Client: The target is an SRPBCC family protein from Rhodobacterales.

Target sequence: MEISGSQDIEAPIDFVFDEITDFDGFTRQALRRGVEVARLDDLQGPVEGMAWKTAFDFRGKRRKMRIQLTQCSRPNFLSAQSRMPGMETEFDAELVALSRTRTRLAIRFELKPQSLAARLLVQSLKLARGNLKKRLGKRLANFVKQTEERYNSAI

Starting binder sequence: MTYEELKRRLLRKMRRLKRNFYRQLRRARRRGTISPRRYRELVDDYEAALDFADGFLRDPADELSEENKREIARNLISVFDELEAKAKYAN

Structure prediction before any mutation:
Amino acid sequence: MEISGSQDIEAPIDFVFDEITDFDGFTRQALRRGVEVARLDDLQGPVEGMAWKTAFDFRGKRRKMRIQLTQCSRPNFLSAQSRMPGMETEFDAELVALSRTRTRLAIRFELKPQSLAARLLVQSLKLARGNLKKRLGKRLANFVKQTEERYNSAI
Amino acid sequence: MTYEELKRRLLRKMRRLKRNFYRQLRRARRRGTISPRRYRELVDDYEAALDFADGFLRDPADELSEENKREIARNLISVFDELEAKAKYAN
């Protein structure tokens, strides 16, 4: 199952890439929400091979997920893979410079169920695909607004 | 088939599987016909499928259409049939 979204950002591609690779910022947000997050490596900067383990409670059970940055090609592309029992997920982010000060960001999530229960979950998510795309678009729009505000404050 | 009929069928399958699933897997383990890794995989999948079914049955999202509820119930029935078959086949 695939879910995707795209937005144009009024900021240079290198600035936008720095924003989408601010993994320490994303980690702090997750920790404030009570999600356990720990780095699995000692790599510095946004580079391929960076990995995290996460843990959170869902329906009375503690769930664990491993996330790994599988490609990081500044300033145009990054991808990540996540693994949890019975489910694999791929995430891609692609940036295209439309001009010196305008960037297109396209993101893609692909859900790859490996168990019967995960296949069931994905089938139920397909029934709500429109709602999921709407939620993704709203979160992406919020990210765009924040990114543009930060850029404008830095120039 | 109505959602209520599918729901009743689903509940019957869940009760049958709850009685038999671990018995079948423990039998396969004693007979040596299932690996420890395969045993854990089936147990994890069974428990996750039950958790999903229990959540769906307790609080089906009100925004789901009757047809969407029927489709989820049919998919749950199919999943439980497959789990039952896998447990028996392990022997």
């Amino acid at each position: 199952m695939e879910i995707s979204g795209s937005q144009d950002i009024e900021a240079p591609i290198d600035f936008v890439f720095d924003e989408i690779t601010d993994f320490d910022g994303f980690t702090r947000q997750a920790l404030r929400r009570g999600v356990e997050v720990a780095r699995l490596d000692d790599l510095q900067g946004p580079v391929e091979g960076m990995a995290w383990k996460t843990a959170f409670d869902f329906r009375g059970k503690r769930r664990k997920m491993r996330i790994q940055l599988t490609q990081c090609s500044r300033p145009n592309f990054l991808s990540a893979q996540s693994r949890m029992p019975g489910m694999e997920t791929e995430f891609d982010a692609e940036l295209v410079a439309l001009s010196r000060t305008r960037t297109r960001l396209a993101i893609r999530f692909e859900l790859k169920p490996q168990s019967l229960a995960a296949r069931l979950l994905v089938q139920s998510l397909k029934l709500a695909r429109g709602n999921l795309k709407k939620r993704l678009g709203k979160r992406l729009a919020n990210f765009v607004k924040q990114t543009e505000e930060r850029y404008n404050s830095a120039i | 088939m109505t959602y209520e009929e599918l729901k009743r069928r689903l509940l019957r399958k869940m009760r049958r599987l709850k009685r038999n699933f671990y018995r079948q897997l423990r039998r396969a383990r004693r007979r040596g016909t299932i690996s420890p890794r395969r045993y854990r995989e089936l147990v994890d999948d069974y428990e996750a499928a039950l958790d999903f079914a229990d959540g769906f049955l307790r609080d089906p999202a009100d925004e789901l259409s009757e047809e969407n509820k029927r489709e989820i119930a049919r998919n749950l029935i199919s999943v439980f049939d497959e789990l039952e078959a896998k447990a028996k086949y392990a022997n």

Consultant: The structures and outcomes discussed here all come from a structural model, so they are plausible predictions that no measurement has verified.

Client: What does the swap D45A do?

Consultant: It is predicted to impair binding. The binder's Asp45, on helix 2, rests against target Ser115 and Leu116, and hydrogen-bonds to Ser115 and the backbone of Leu116 and Ala117. A target helix begins there, so the carboxylate probably caps its exposed amides. Alanine cannot do that, and the variant has no reliable placement. The start remains the running best.

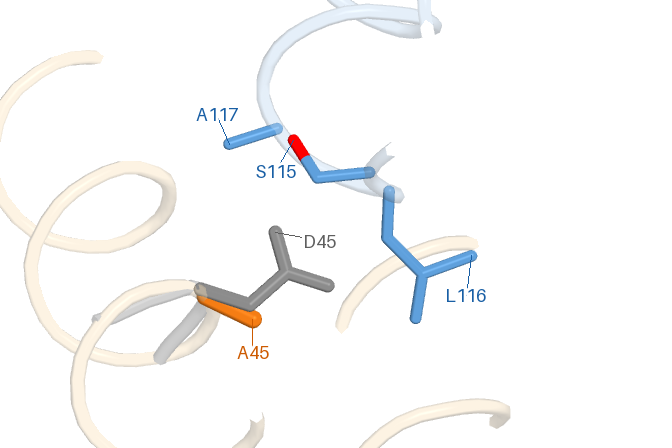
D45A laid onto the earlier pose near target Ser115, Leu116 and Ala117, with the old side chain gray, the new one orange and target residues blue. These views use one predicted model apiece and draw its polar contacts as dashes; the discussion ignores those that don't recur across predictions.

Client: And D45M+E82D+L83A?

Consultant: The modelled interaction gets weaker, with an uncertain pose. Methionine cannot replace Asp45's hydrogen bonds. On binder helix 3, Glu82 and Leu83 both touch target Leu116, and Glu82 pairs with target Arg119, so shorter side chains may fall short. Any of the swaps could contribute.

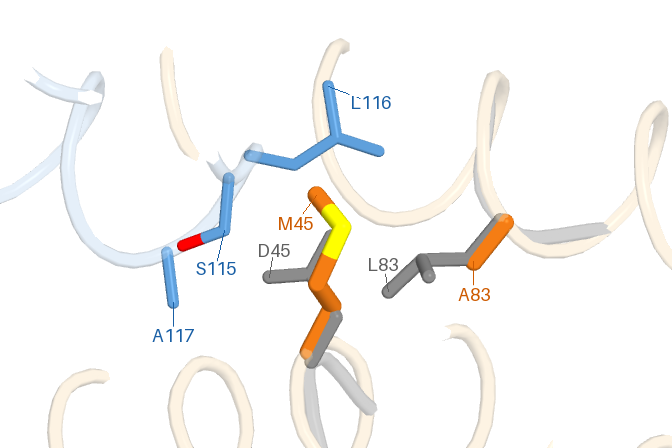
D45M and L83A laid onto the earlier pose, beside target Ser115, Leu116 and Ala117.

Client: What about L76I?

Consultant: Predicted binding is much stronger, and this becomes the running best. Position 76, on binder helix 3, lies against target Leu120 with either side chain. Isoleucine branches closer to the backbone and may fit more snugly, but the unchanged contact does not explain so large a gain.

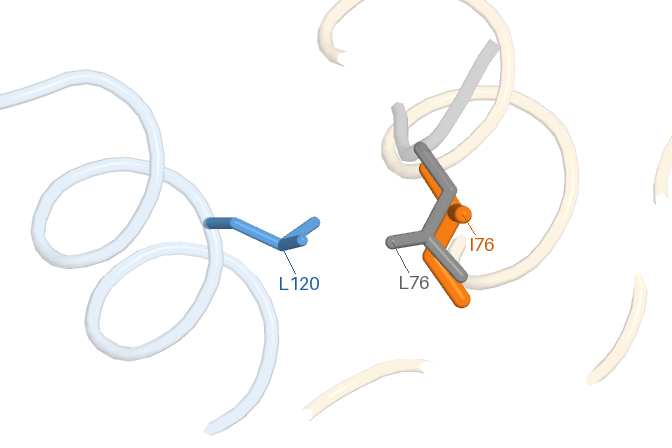
L76I beside target Leu120.

Client: How does E47D+V79A+K86A fare?

Consultant: It is predicted to bind far worse. In the running best, Val79 touches target Leu116 and Leu120, and Lys86 also reaches Leu116. Both alanines lose Leu116, and the binder's Glu82 loses its salt bridge to target Arg119. Position 47 has no lasting contact before or after, so uncovering Leu116 is the likelier cause.

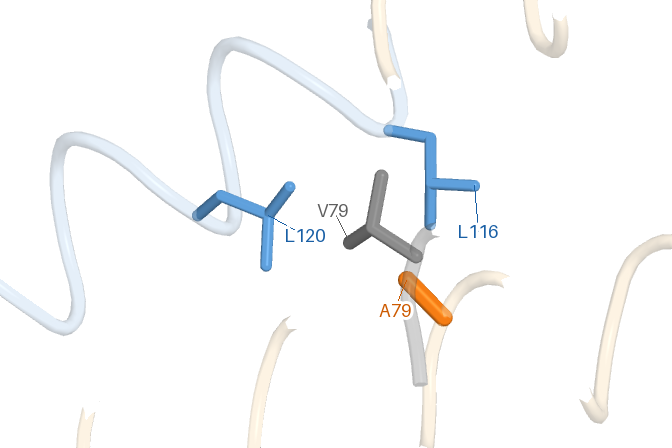
V79A with target Leu116 and Leu120.

Client: And E47K+N68E+K86E?

Consultant: These swaps are predicted to be strongly deleterious, and the binder's position becomes uncertain. Asn68, on helix 3, had rested on target Leu127, and Lys86 on target Leu116. Carboxylates may suit those greasy neighbours poorly, though the charge reversal at 47 could matter too.

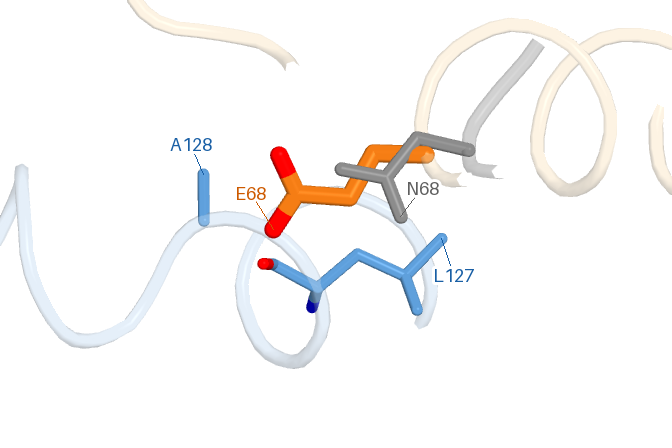
N68E near target Leu127 and Ala128.

Client: What happens with F52Y+N68V+L83W?

Consultant: Predicted binding is far weaker, with no dependable pose. Phe52, on binder helix 2, sits against target Leu120, Leu121 and Ser124, where an added hydroxyl may be hard to bury. Tryptophan could crowd target Leu116, and valine changes the shape facing target Leu127. Their effects cannot be separated.

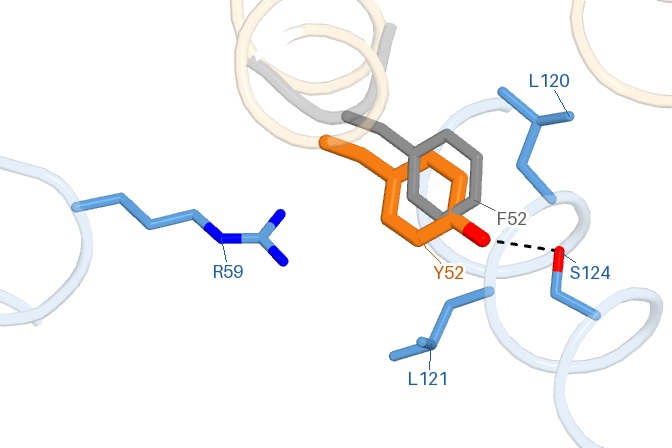
F52Y among target Arg59, Leu120, Leu121 and Ser124.

Client: What about D45N alone?

Consultant: The modelled interaction gets weaker. Asparagine keeps the hydrogen bond to target Leu116's backbone, but loses the one to Ala117 and the packing on Ser115 and Leu116. The binder's Lys86 also leaves Leu116. Since the size hardly changes, this suggests the start of the target helix prefers a charged carboxylate.

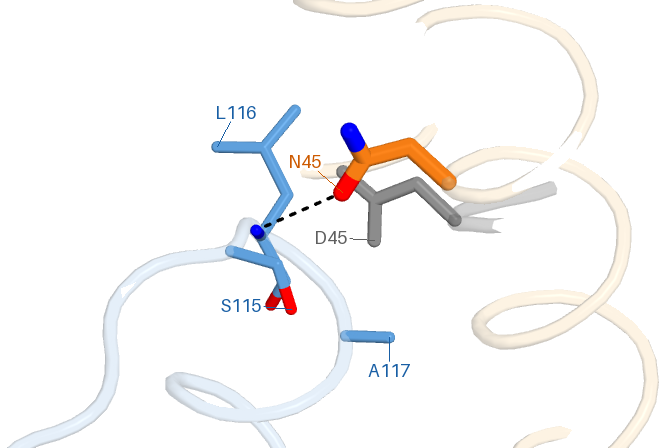
D45N at target Ser115, Leu116 and Ala117.

Client: And L17V+D45S+N75E?

Consultant: That is predicted to impair binding severely, and no pose is trustworthy. Serine is shorter than Asp45 and uncharged, so it probably caps the target helix poorly. The binder's Asn75 only grazed target Leu120 and Gln123, while Leu17, on helix 1, had no regular target contact but may support the fold.

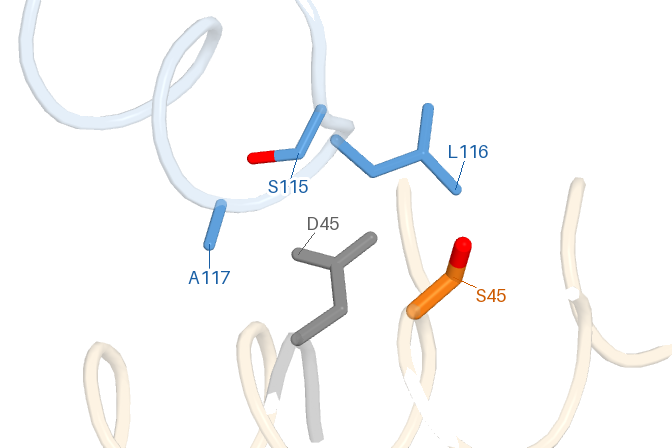
D45S by target Ser115, Leu116 and Ala117.

Client: What does the step D51E+I72M+K86L bring?

Consultant: It is predicted to bind better and becomes the running best. On the binder, Glu51 keeps aspartate's salt bridge to target Arg63, Met72 keeps isoleucine's contacts with target Ser124 and Leu127, and Leu86 only brushes target Leu116. Longer, flexible side chains at 51 and 72 may settle more comfortably, but the contacts offer no clear explanation.

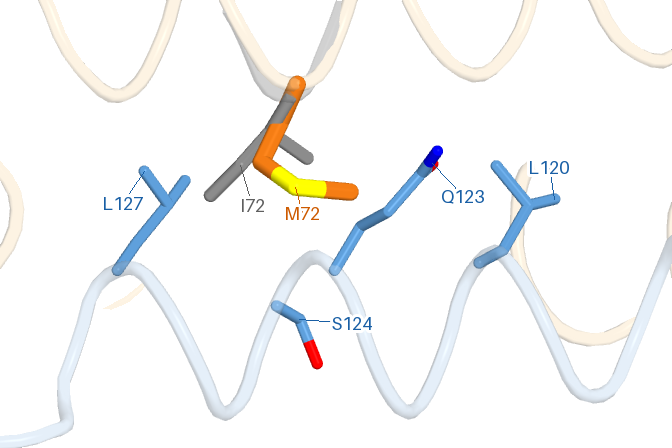
I72M with target Leu120, Gln123, Ser124 and Leu127.

Client: Then N68D+M72I+V79I?

Consultant: The modelled interaction gets much weaker, and the binder shifts. Its Asp68 loses target Leu127, Ile72 moves from Ser124 and Leu127 to Lys126, and Ile79 adds Arg119 to valine's Leu116 and Leu120. The binder's Phe52 gains target Gln123 and Leu127, and Glu71 pairs with Lys126, but Asp45 loses its backbone hydrogen bonds. The new contacts apparently cannot replace that anchor.

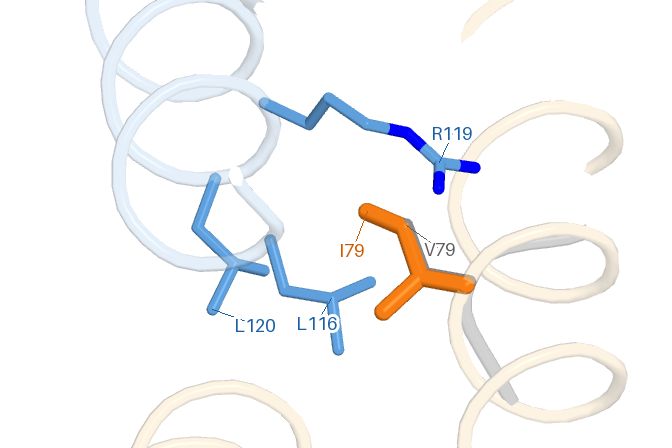
V79I near target Leu116, Arg119 and Leu120, with the old binder laid onto the new pose.

Client: What about P60Y?

Consultant: It is predicted to be neutral. The binder's Pro60, on helix 2, has no consistent target contact, whereas tyrosine leans on target Ser124 and hydrogen-bonds to its backbone. That bond may merely replace one to water. The running best keeps proline.

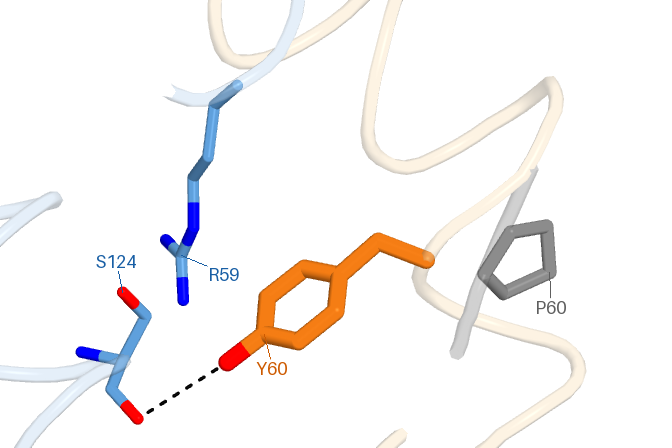
P60Y with target Arg59 and Ser124.

Client: And G55H?

Consultant: Predicted binding is essentially unchanged, so the running best stays. Where glycine on binder helix 2 made no steady contact, histidine reaches Arg59 in a target loop, and the binder's Glu51 gains target Lys61. Touching such flexible side chains may be worth little by itself.

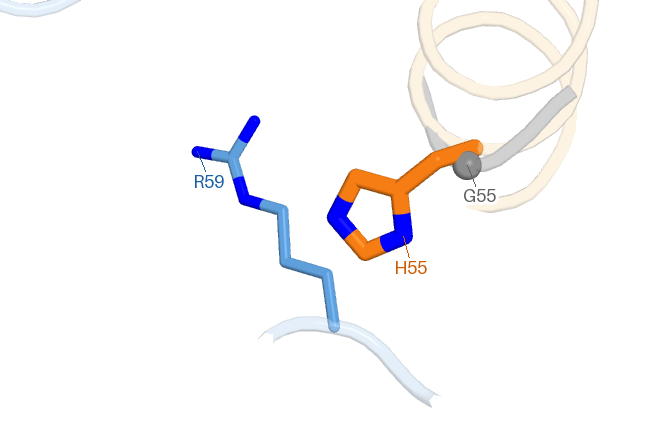
G55H beside target Arg59.

Client: How about D45N+E51K+E63L?

Consultant: The design is predicted to bind much worse. Asn45 keeps both backbone hydrogen bonds this time, but loses the packing on target Ser115 and Leu116. Lys51 gives up the salt bridge to target Arg63 and may be repelled by it, and the binder's Leu63 loses glutamate's faint touch on target Asn131. New contacts from binder Leu64 to target Leu127 and binder Glu71 to target Gln123 do not compensate.

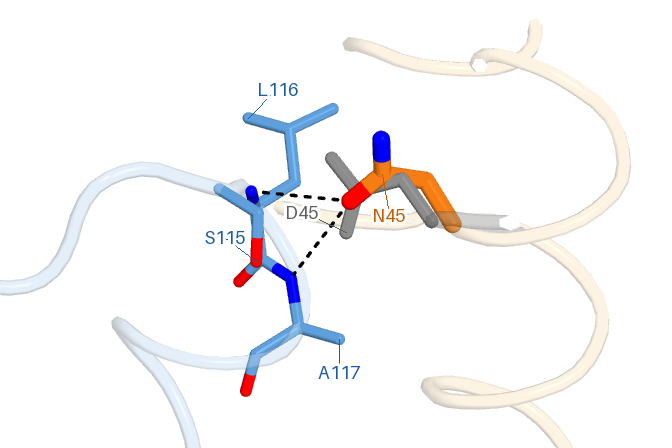
D45N next to target Ser115, Leu116 and Ala117.

Client: What does E71D do?

Consultant: The modelled interaction stays about the same. Glu71, on binder helix 3, only skims target Leu127, and the shorter aspartate falls away. The binder's Leu64 picks up Leu127 as Met72 loses it, perhaps an even trade. Glutamate stays in the running best.

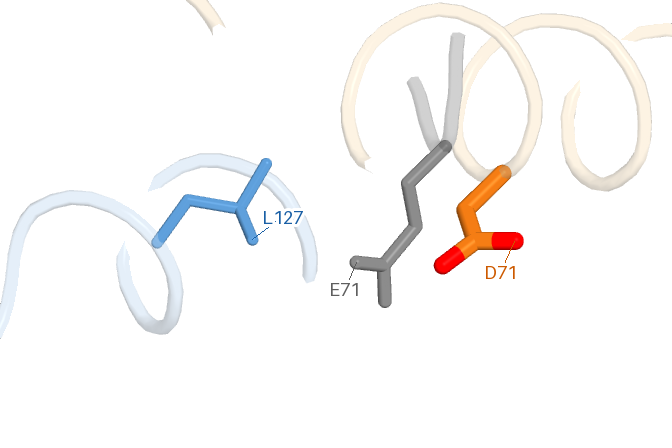
E71D near target Leu127.

Client: And F52W?

Consultant: It is predicted to be deleterious. Tryptophan keeps phenylalanine's current partners, target Leu120 and Ser124, and adds Arg59 and Leu121. The binder's Glu51 also gains target Lys61, and Met72 gains target Leu120. The extra contacts do not explain the loss, though the larger ring may fit awkwardly.

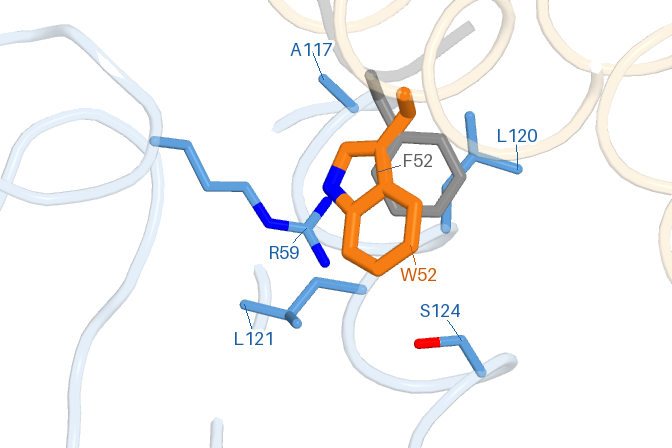
F52W among target Arg59, Ala117, Leu120, Leu121 and Ser124.

Client: What about A49K?

Consultant: Predicted binding becomes much weaker, and the model cannot place the binder with confidence. Ala49, on binder helix 2, sits directly against target Ala117. Such a close approach probably leaves no room for a long, charged side chain.

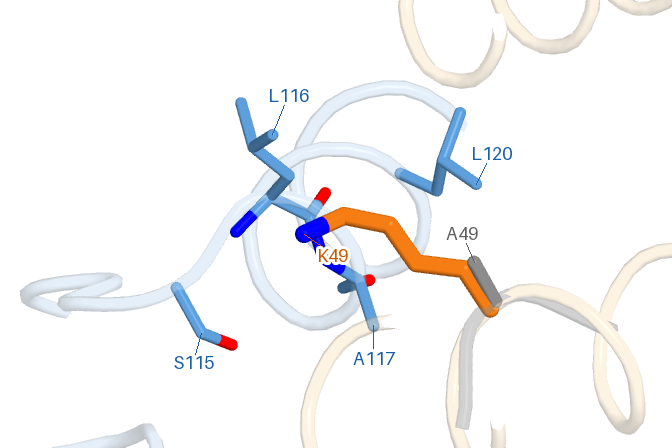
A49K laid onto the earlier pose, facing target Ser115, Leu116, Ala117 and Leu120.

Client: And G55H+P60Y+N75K?

Consultant: Together they are predicted to improve binding, giving a new running best. Unlike glycine and proline, His55 lies against target Arg59 and Gly60, and Tyr60 against Arg59 and Ser124. Lys75 keeps asparagine's contact with target Gln123 and adds Leu120. The binder's Glu63 now pairs with target Arg59, and Glu71 hydrogen-bonds to Gln123. The first two swaps were neutral singly, so the gain may come from lysine or from the combination.

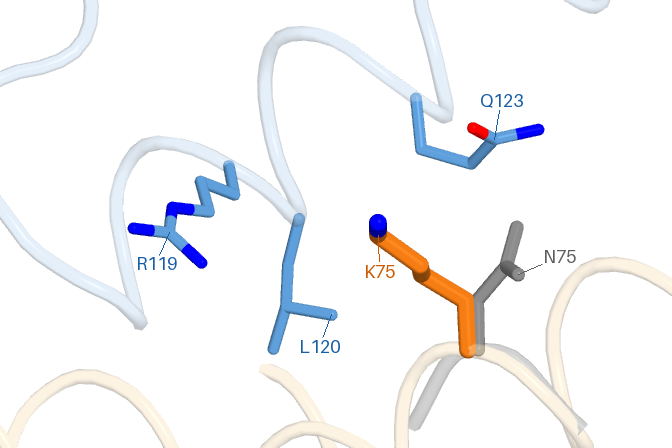
N75K with target Arg119, Leu120 and Gln123.

Client: What about A48R+A49R+F52K?

Consultant: The modelled interaction gets far weaker, with no credible pose. The binder's Ala48 brushed target Ala117 and Ala49 pressed against it, so arginines probably crowd that spot. Lysine removes the ring that met target Arg59, Leu120 and Leu121, and all this positive charge may repel the nearby target arginines.

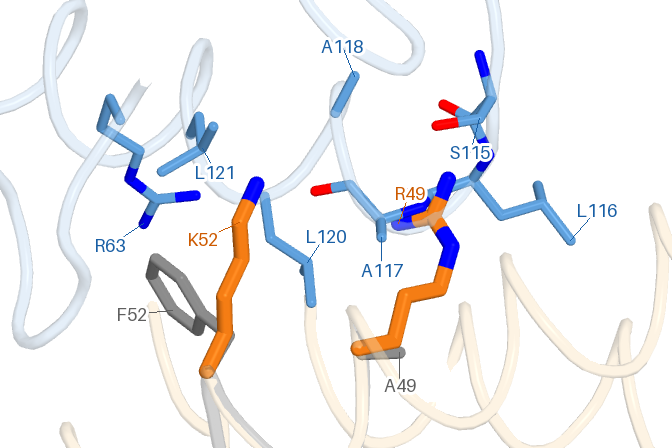
F52K and A49R laid onto the earlier pose, near target Arg63 and the stretch from Ser115 to Leu121.

Client: Which design comes out best overall?

Consultant: The one carrying L76I, D51E+I72M+K86L and G55H+P60Y+N75K. It is predicted to bind much better than the start, with a confidently modelled interface.

Final sequence: MTYEELKRRLLRKMRRLKRNFYRQLRRARRRGTISPRRYRELVDDYEAALEFADHFLRDYADELSEENKREMARKIISVFDELEALAKYAN

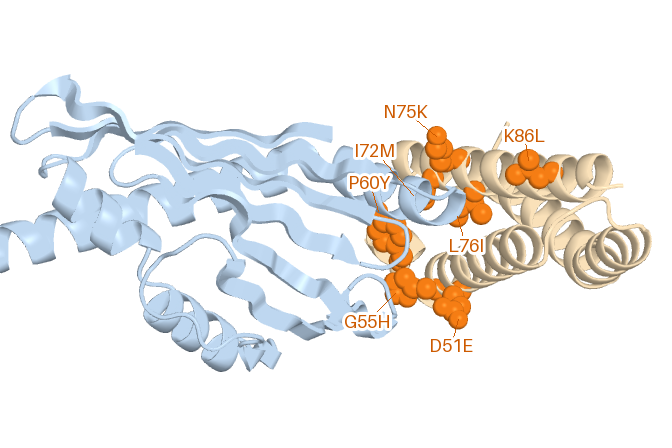
The whole final complex, with the target pale blue, the binder pale orange and side chains that differ from the start as orange spheres.

Client: So what does this target want from a binder?

Consultant: The predictions favor binder helices 2 and 3 enclosing the target helix from Leu116 to Leu127. Asp45 caps its start, a small Ala49 fits against target Ala117, and Phe52 covers target Leu120 and Leu121. On helix 3, hydrophobic Met72, Ile76, Val79 and Leu83 follow the target's leucines, with isoleucine at 76 the clearest single gain. Asn68 and Lys75 extend that cover.

Around the edge, the predictions favor acidic side chains facing basic ones: binder Glu51 with target Lys61 or Arg63, Glu63 with Arg59, and Glu82 with Arg119. The rings of His55 and Tyr60 flank target Arg59, though a predicted benefit appears only when they arrive with Lys75.

The predictions argue against replacing Asp45, putting a long basic side chain at 49, or enlarging Phe52. Less certainly, because those swaps came in groups, they disfavor an acid at 68, a positive charge at 51, and trimming the side chains around target Leu116.